The target is a DUF4111 domain-containing protein from Actinomycetes.

Target sequence: MGAQPDANTEAAPIARAVADVLGDDLAGLYLYGSAVTGGLRHDSDIDLFAVVRSSLGSEVRKALADVLLRISGRWPRSGPARPVELTVVVRGELVPWRFPPRTDFVYGEWLRAEFEQGDLPTPAEDPDLTILATMVRDCSSTLFGPPAARLVDPVPASDLLRAIVAGLPELIGSVRGDERNVVLTLARMWVTAESGVVVSKADAAEALVTRLPPEQATVLRLAQAGYLGEVTDEWTHRGAELDSFVTYAEQQIMDAVQASG

Starting nanobody (numbered sequentially, like the target): QVKLEESGGGLVQAGGSLRLSCAASGRDFDRALFGWFRQTPGKERELVAAIDGLDGMKHYADSVKGRFTISRDNAKSTVYLQMNSLKPEDTAVYYCAAVQGSFSKRYWGPGTQVTVSS

A model of the two together, with the target as the first chain:
Amino acid sequence: MGAQPDANTEAAPIARAVADVLGDDLAGLYLYGSAVTGGLRHDSDIDLFAVVRSSLGSEVRKALADVLLRISGRWPRSGPARPVELTVVVRGELVPWRFPPRTDFVYGEWLRAEFEQGDLPTPAEDPDLTILATMVRDCSSTLFGPPAARLVDPVPASDLLRAIVAGLPELIGSVRGDERNVVLTLARMWVTAESGVVVSKADAAEALVTRLPPEQATVLRLAQAGYLGEVTDEWTHRGAELDSFVTYAEQQIMDAVQASG
Amino acid sequence: QVKLEESGGGLVQAGGSLRLSCAASGRDFDRALFGWFRQTPGKERELVAAIDGLDGMKHYADSVKGRFTISRDNAKSTVYLQMNSLKPEDTAVYYCAAVQGSFSKRYWGPGTQVTVSS
């Protein structure tokens, strides 16, 4: 029912390999994403978040790269191995919280060619890590170390809202072809902006659907039903409804950000 | 950020051919992973073909192996799907998708309709 037992079993060998490379520097390792919120589907990635005590040295980066190239499956998945995504953050970026936070190391299949050439990511500021750290703190499965809340301070509402606002233009610009995801992500951003706490897509939709005008509620209900697998949502002839929803949701998010700030 | 737009769909007789194009914009086209997916009414999207990197591996769904070919042209920032020996069951909306950037961002095009008449 929950994804936790099956997902943790699939993630365990990957987590062990990563933990072996990171050694005593590893403070915590967490599974997040669809594995935690809805269970692993055939095409799902394994999404990992690692907290380390200090920035990785070059030998550790190389060892980690070698392991990940070996164990991560290619995207999209065509074999038994799943694509692995790993984000590594130094604890000092998270406790005390700093904005914008910095990643120390990132692996994903879009980086495979660079990794194979030995061109590894360097530490970088990434405001989107703000939302990720909040999700990991609030909704993750612990694979190693203490619960994530011990290694990630509560993210200040102002920083969370800045990250939400920064992400809106790209999200809105990509609605066609990605309708279910964009509608639900806007709902999540809206509830998060109002409450200061990151909620799941399902919880956000449930919270908003009874508050929306009928036209807007219809769009959200369709996306919610598609997400829950209750219907196969079809969007081809709903462009005007979608545009109206997107405009409405964007305004509500911006209003909530101003009221909170 | 990657923005995608498909073209080349249309109506074709069974046994015919179509070539779909996916125009991509964004600074990191060469680093993005691309796939073609399709969706028939009442069903979830399914993988058709995927390609990574300049000389990356190509993957195909069993139902299209030997008939479809994916390719990319980095100079034109475009991914292609050559579809030969088309069958009525290939009728679907075809979507280009990309994975790029931190935290597994997925980008989708708006889709292009392919209809194969018997």
């Amino acid at each position: 029912m929950g994804a936790q037992p099956d997902a943790n079993t699939e993630a365990a060998p990957i987590a062990r390999a990563v933990a072996d490379v990171l050694g005593d520097d590893l403070a915590g390792l967490y599974l997040y994403g669809s594995a935690v919120t809805g269970g692993l589907r055939h095409d799902s990635d394994i999404d990992l978040f690692a907290v380390v005590r200090s920035s990785l040295g070059s030998e550790v980066r190389k060892a980690l790269a070698d392991v990940l190239l070996r164990i991560s499956g290619r995207w999209p998945r065509s074999g038994p191995a799943r694509p692995v995504e790993l984000t590594v953050v130094v604890r000092g970026e998270l406790v005390p919280w700093r904005f914008p936070p910095r990643t120390d190391f990132v692996y994903g299949e879009w980086l495979r060619a660079e990794f194979e050439q030995g061109d590894l990511p360097t530490p970088a500021e990434d405001p989107d890590l703000t939302i990720l750290a909040t999700m990991v703190r609030d909704c993750s499965s612990t694979l190693f170390g203490p619960p994530a809340a011990r290694l990630v301070d509560p993210v200040p509402a102002s920083d969370l809202l800045r990250a939400i606002v920064a992400g809106l233009p790209e999200l809105i610009g990509s609605v066609r072809g990605d309708e279910r995801n964009v509608v639900l992500t806007l709902a999540r951003m809206w509830v998060t902006a109002e409450s200061g706490v990151v909620v799941s897509k399902a919880d956000a939709a449930e919270a908003l659907v009874t508050r929306l005008p009928p036209e807007q509620a219809t769009v959200l209900r369709l996306a919610q039903a598609g997400y829950l697998g209750e219907v196969t949502d079809e969007w081809t002839h709903r462009g005007a409804e979608l545009d109206s929803f997107v405009t409405y949701a964007e305004q509500q998010i911006m209003d909530a950000v101003q009221a909170s700030g | 950020q990657v923005k995608l737009e498909e073209s080349g769909g249309g109506l074709v007789q069974a046994g015919g051919s179509l070539r779909l194009s996916c125009a991509a914009s964004g600074r990191d086209f060469d680093r993005a992973l691309f796939g073609w997916f399709r969706q028939t009414p009442g069903k979830e999207r399914e993988l058709v073909a995927a390609i990574d990197g300049l000389d990356g591996m190509k993957h195909y769904a069993d139902s299209v192996k030997g008939r479809f070919t994916i390719s990319r042209d980095n100079a034109k920032s475009t991914v292609y799907l050559q579809m030969n020996s088309l069958k009525p069951e290939d009728t679907a909306v075809y979507y280009c998708a990309a994975v790029q950037g931190s935290f597994s961002k997925r980008y989708w095009g708006p889709g292009t309709q392919v209809t194969v008449s018997s």

All structures and binding effects described here are predicted by computer rather than measured in a laboratory.

The first mutant carries Arg31Asp in CDR1, where the arginine rests against the target's Glu114 and forms a salt bridge with it. Computed binding goes down sharply, and the mutant cannot be reliably placed on the target. The likely reason is that charge reversal turns an attraction into a repulsion between carboxylates.

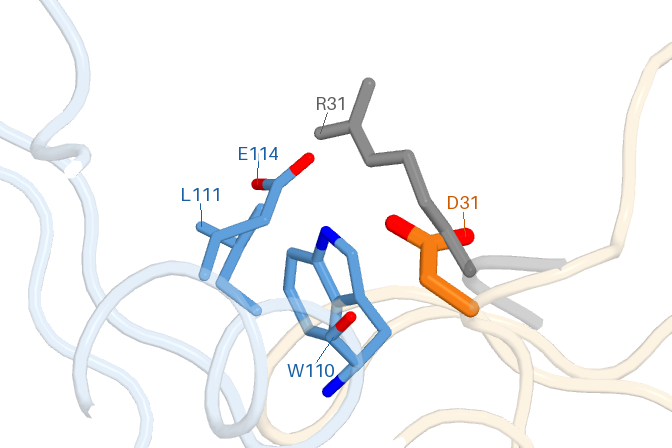
Arg31Asp laid onto the parent's pose near target Trp110, Leu111 and Glu114, with the old side chain gray, the new one orange and target residues blue. Only one of the repeated predictions is pictured each time, with dashes for its possible hydrogen bonds; only those that persist from model to model count as bonds in the text.

Ala32Ser adds a hydroxyl to a CDR1 residue that has no stable contact with the target. The swap is predicted to be neutral and is not kept. Serine makes no lasting contact either, which may explain the result, although framework Phe37 now packs against the target's Pro76.

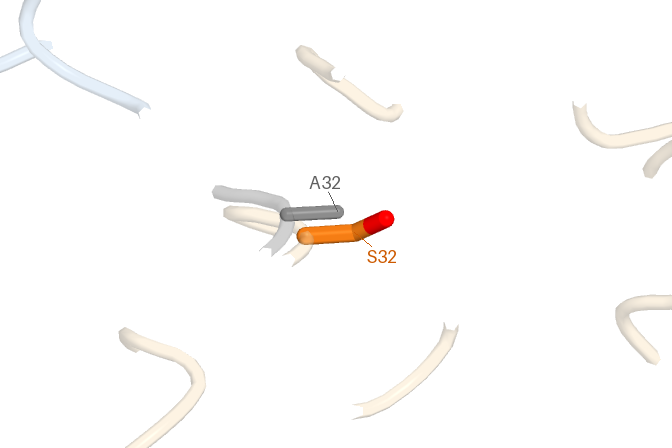
Ala32Ser, with no target residue near enough to draw.

In CDR3, Tyr107Arg replaces a tyrosine that lies against the target's Glu170 and hydrogen-bonds to it. The modelled interaction is about as strong as before, so the parent sequence stays. Arginine forms a salt bridge with Glu170 and reaches target Ser174, but the binder's Phe103 loses contact with target Thr87, Asp126 and Leu129. Gain and loss may cancel.

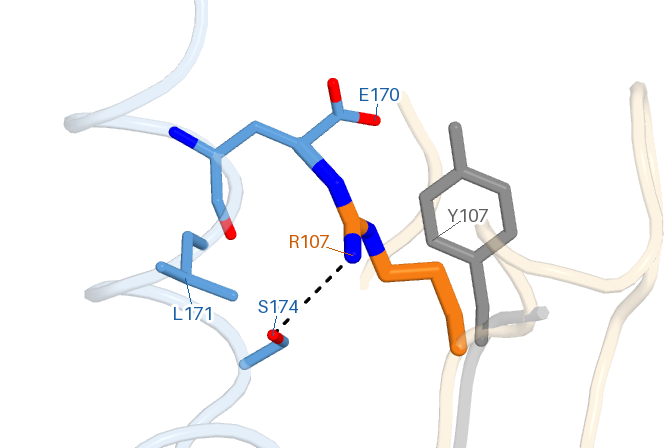
Tyr107Arg beside target Glu170, Leu171 and Ser174.

The next mutant combines Asp52Ser in CDR2 with Ala97Arg and Ser102Val in CDR3. Asp52 forms a salt bridge with the target's Arg74, Ala97 grazes its Trp75, and Ser102 hydrogen-bonds to its Asp126. This is expected to be a much weaker binder, with no dependable binding pose. Losing polar partners and putting a long, charged side chain beside Trp75 could both hurt, but the effects cannot be separated.

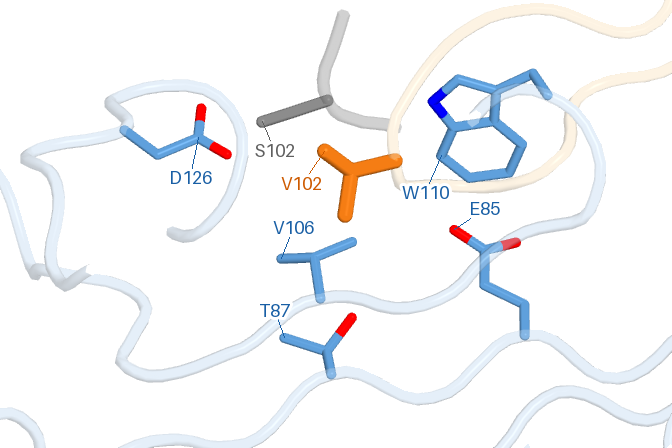
Ser102Val among target Glu85, Thr87, Val106, Trp110 and Asp126.

Leu33Val and Gly35Asp in CDR1 come together with Ala50Gly in CDR2. Leu33 sits against target Trp75, Glu109 and Trp110, Gly35 lightly touches Trp75, and Ala50 rests on target Pro76. The combination is predicted to be strongly deleterious, and no convincing complex emerges. It plausibly thins the nonpolar packing while bringing a charge close to Trp75, though no single swap can be blamed.

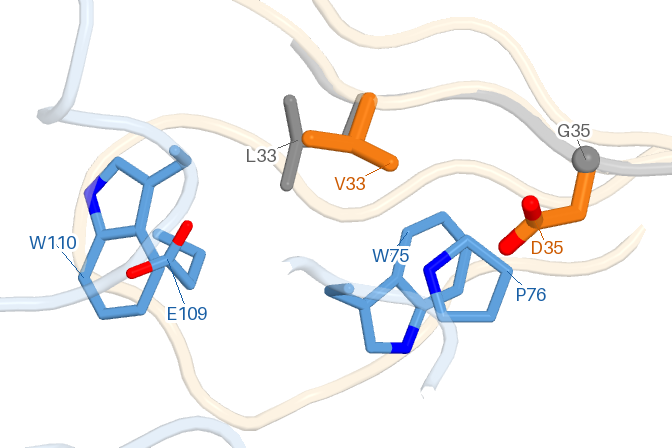
Leu33Val and Gly35Asp laid onto the parent's pose near target Trp75, Pro76, Glu109 and Trp110.

Gly53Ser alters a CDR2 glycine that has no persistent partner on the target. Computed binding goes up, and this mutant becomes the parent sequence. The serine just brushes target Ala113, and the binder's Phe37 settles against target Pro76. That Phe37 contact also appears with the neutral Ala32Ser, so the contacts explain little. Serine may instead steady the loop, being less flexible than glycine.

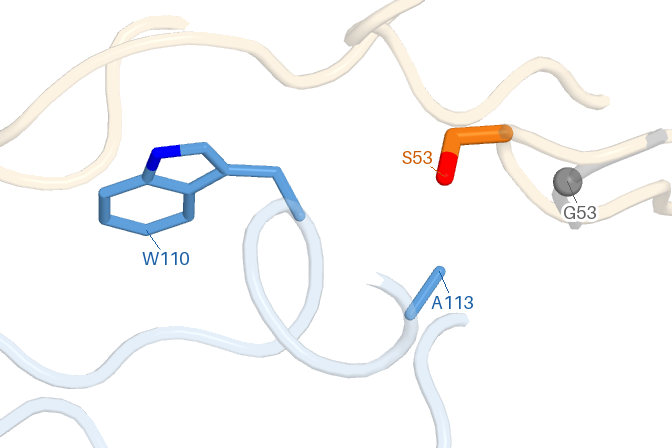
Gly53Ser near target Trp110 and Ala113.

On this parent, Phe34Met (CDR1), Met57Ser (CDR2) and Ser102Pro (CDR3) are made together. Phe34 has only a glancing contact with target Trp75, Met57 lies along target Arg74, and Ser102 now skims target Val106, Trp110 and Asp126. The modelled interaction gets far weaker, leaving the binder without a trustworthy position. Methionine could disturb the support under CDR1, serine may be too short to pack against Arg74, and proline could distort CDR3. Any of these might contribute.

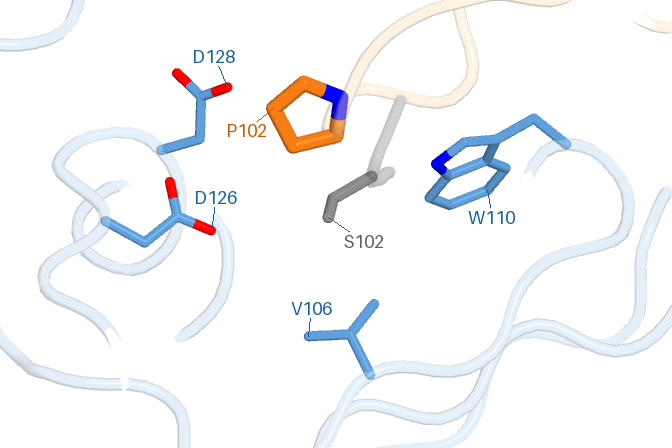
Ser102Pro with target Val106, Trp110, Asp126 and Asp128.

Another mutant changes CDR3 through Gln100Trp, Ser102Leu and Lys105Arg. Gln100 and Ser102 touch the target only lightly, around its Trp110, while Lys105 forms a salt bridge with its Asp128. Together the swaps are predicted to be deleterious, and they are dropped. Trp100 packs against target Trp110, Leu102 meets target Val106, Asp126, Asp128 and Leu129, and Arg105 pairs with target Glu170 instead of Asp128. Elsewhere, the binder's Phe37, His59 and Phe103 lose hold of target Pro76, Ser78 and Thr87, respectively. A bulkier loop may gain local contacts at the expense of the overall fit.

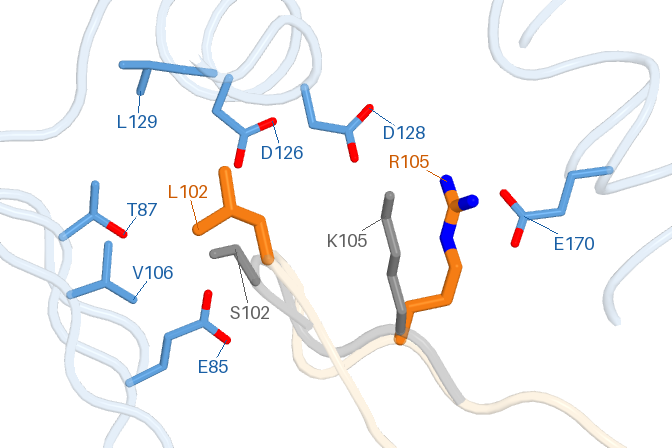
Ser102Leu and Lys105Arg with target Glu85, Thr87, Val106, Asp126, Asp128, Leu129 and Glu170.

Leu54Arg puts a charge in CDR2 where leucine leans on the target's Ala113. Computed binding is essentially unchanged, and the parent sequence is retained. Arginine leans on the same alanine, suggesting that its aliphatic stem can stand in for leucine.

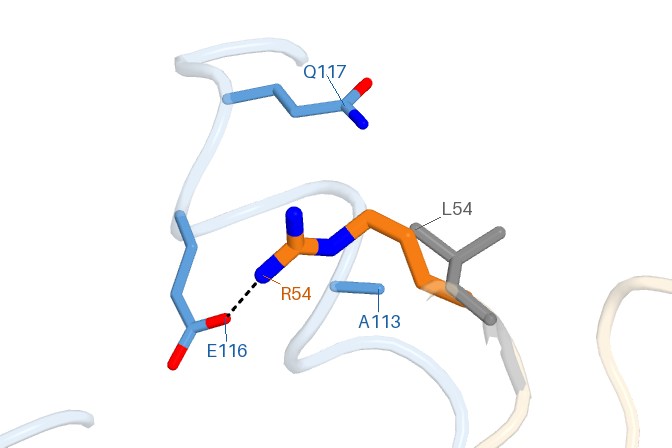
Leu54Arg near target Ala113, Glu116 and Gln117.

Val99Tyr enlarges a CDR3 residue that packs against target Trp75 and Trp110. The mutant is expected to be a weaker binder and is set aside. Tyrosine keeps both tryptophan contacts and hydrogen-bonds to target Asp45, but binder Phe37, His59 and Phe103 again come away from target Pro76, Ser78 and Thr87. The ring is probably too large to fit without shifting the binder.

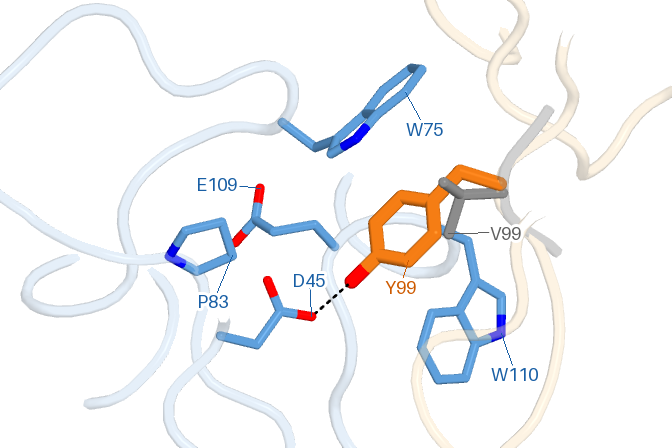
Val99Tyr among target Asp45, Trp75, Pro83, Glu109 and Trp110.

His59Arg lengthens a CDR2 side chain that rests on the target's Ser78. The predicted effect is neutral, so histidine stays. Arginine packs against target Arg74 and Ser78, and hydrogen-bonds to Ser78 and to the backbone of target Trp75 and Pro76. These gains may be offset as binder Gly42 loses its backbone hydrogen bond to target Thr232 and binder Leu54 leaves target Ala113.

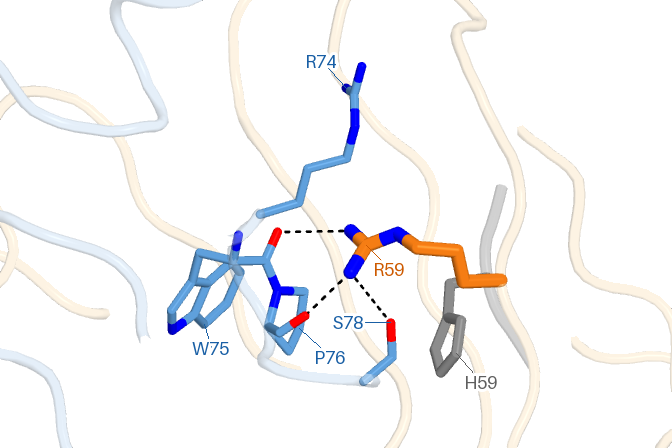
His59Arg beside target Arg74, Trp75, Pro76 and Ser78.

Ala32Ser returns, now on the parent that carries Ser53, where the alanine still has no steady target contact. This time computed binding goes down, and the swap is discarded. Serine again finds no partner, so the contacts do not explain the loss. A swap that looks harmless in one background need not be harmless in another.

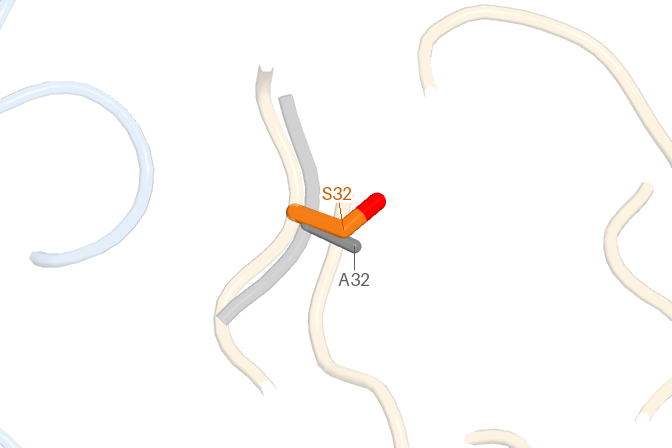
Ala32Ser, with no target residue within drawing range.

Ala50Gly and Leu54Arg in CDR2 are next combined with Phe103Leu in CDR3. Ala50 rests on target Pro76, Leu54 on target Ala113, and Phe103 on a patch of target Thr87, Asp126, Asp128, Leu129 and Leu132. The set is predicted to be beneficial, and all three swaps enter the parent sequence.

Leu103 occupies a different site, against target Asp45, Trp75, Pro83 and Trp110. Its backbone hydrogen-bonds to target Glu85, which binder Ser104 releases. Gly50 only grazes Pro76 and Arg54 has no steady contact, while binder His59 gains a hydrogen bond to the Pro76 backbone, and framework Lys3 and Leu47 reach target Gly173 and Ser78. Tucking leucine against the tryptophans is an attractive explanation, especially as Leu54Arg alone is predicted to be neutral, but Phe103Leu is not tested by itself.

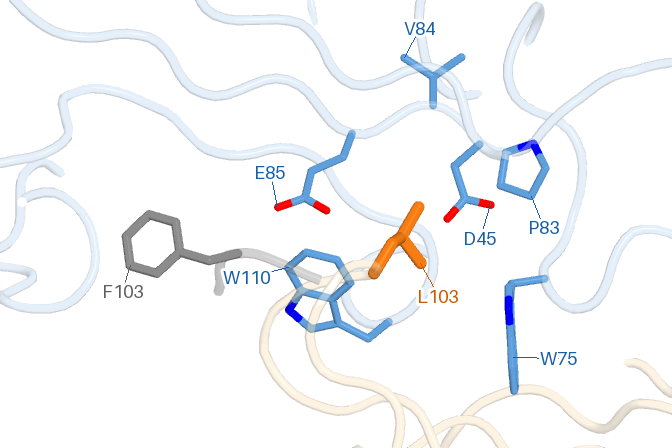
Phe103Leu, with the old binder laid onto the new pose, among target Asp45, Trp75, Pro83, Val84, Glu85 and Trp110.

Val99Tyr is tried on this new parent, in which the valine packs against target Trp75. The modelled interaction gets weaker, and valine is kept. Tyrosine contacts target Trp75 and Trp110 and hydrogen-bonds to target Asp45 and Glu85. However, binder Ser102 loses its hydrogen bond to Glu85, and binder Leu103 moves off Asp45 toward target Asp128 and Leu132. In both backgrounds, the ring seems to displace useful contacts.

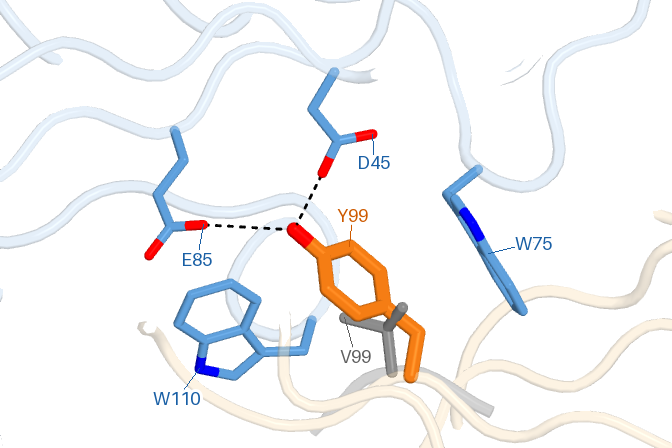
Val99Tyr with target Asp45, Trp75, Glu85 and Trp110.

Leu33Ile moves the branch point of the CDR1 side chain that sits against target Trp75, Glu109 and Trp110. Computed binding goes up, making this the parent sequence. Isoleucine keeps the same partners. Binder Asp52 now packs against target Arg74 and the backbone of binder Gln100 hydrogen-bonds to Trp110, though binder Leu103 loses target Pro83. The new shape probably seats the neighbouring loops better without giving up nonpolar bulk.

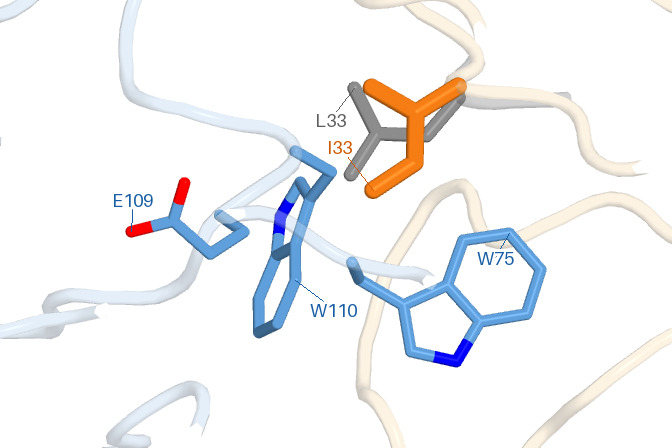
Leu33Ile against target Trp75, Glu109 and Trp110.

Gln100Gly removes the side chain of the CDR3 residue whose backbone bonds to the target's Trp110. The swap is predicted to be deleterious and is not adopted. Glycine only skims Trp110, and the hydrogen bond passes to binder Gly101. Binder Arg54 gains target Ala113 and Gln117, but binder Asp52, Ser102 and Leu103 lose contacts with target Arg74, Glu85 and Asp45, respectively. Adjacent glycines may leave CDR3 too loose.

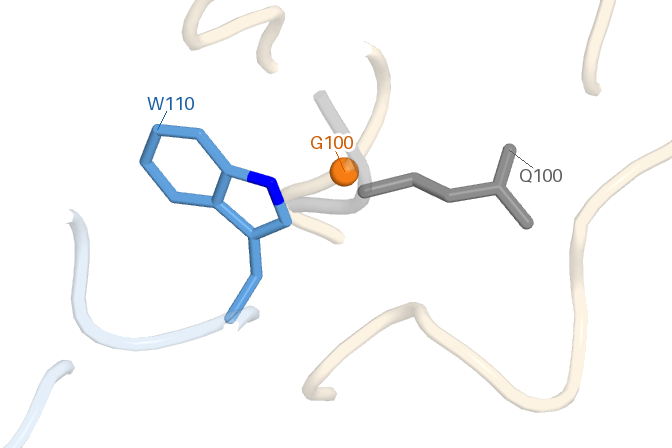
Gln100Gly next to target Trp110.

The best design overall carries Leu33Ile, Ala50Gly, Gly53Ser, Leu54Arg and Phe103Leu. It is expected to be a much stronger binder than the starting nanobody, and its interface is predicted with confidence.

Final sequence: QVKLEESGGGLVQAGGSLRLSCAASGRDFDRAIFGWFRQTPGKERELVAGIDSRDGMKHYADSVKGRFTISRDNAKSTVYLQMNSLKPEDTAVYYCAAVQGSLSKRYWGPGTQVTVSS

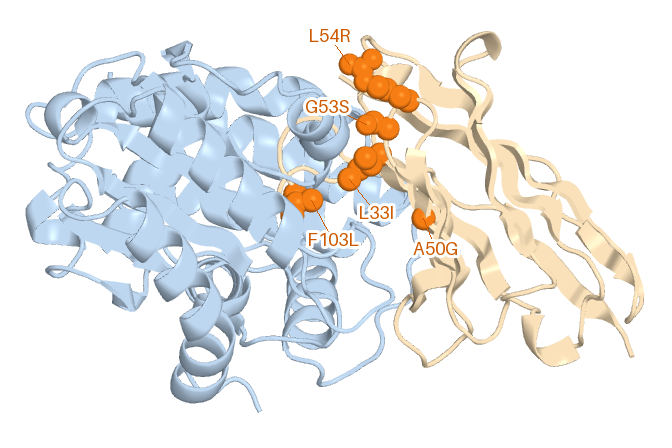
The final complex, with the target pale blue, the binder pale orange and the side chains that differ from the start as orange spheres.

The predictions favor medium-sized aliphatic side chains against the target's Trp75 and Trp110: isoleucine at binder position 33, valine at 99 and, on less direct evidence, leucine at 103. The target's Arg74 to Ser78 loop is held by binder Phe37, Leu47, Met57 and His59, with arginine tolerated at 59. Serine is preferred to glycine at binder position 53.

Around this core, the modelled interface pairs opposite charges. Binder Arg31 and Arg54 meet target Glu114, Lys105 meets target Asp128, and Arg106 meets target Asp45, while binder Asp52 and Glu44 meet target Arg74 and Arg180. Binder Tyr107 hydrogen-bonds to target Glu170, where arginine serves about as well. Framework Arg45, Tyr95, Trp108 and Pro110 also engage the target's Arg176 to Asp178 stretch, though none is varied.

The predictions argue against an acid at binder position 31, tyrosine at 99, glycine at 100 and, less consistently, serine at 32. They also suggest caution with added bulk in CDR3, whose new contacts tend to come at the cost of existing ones.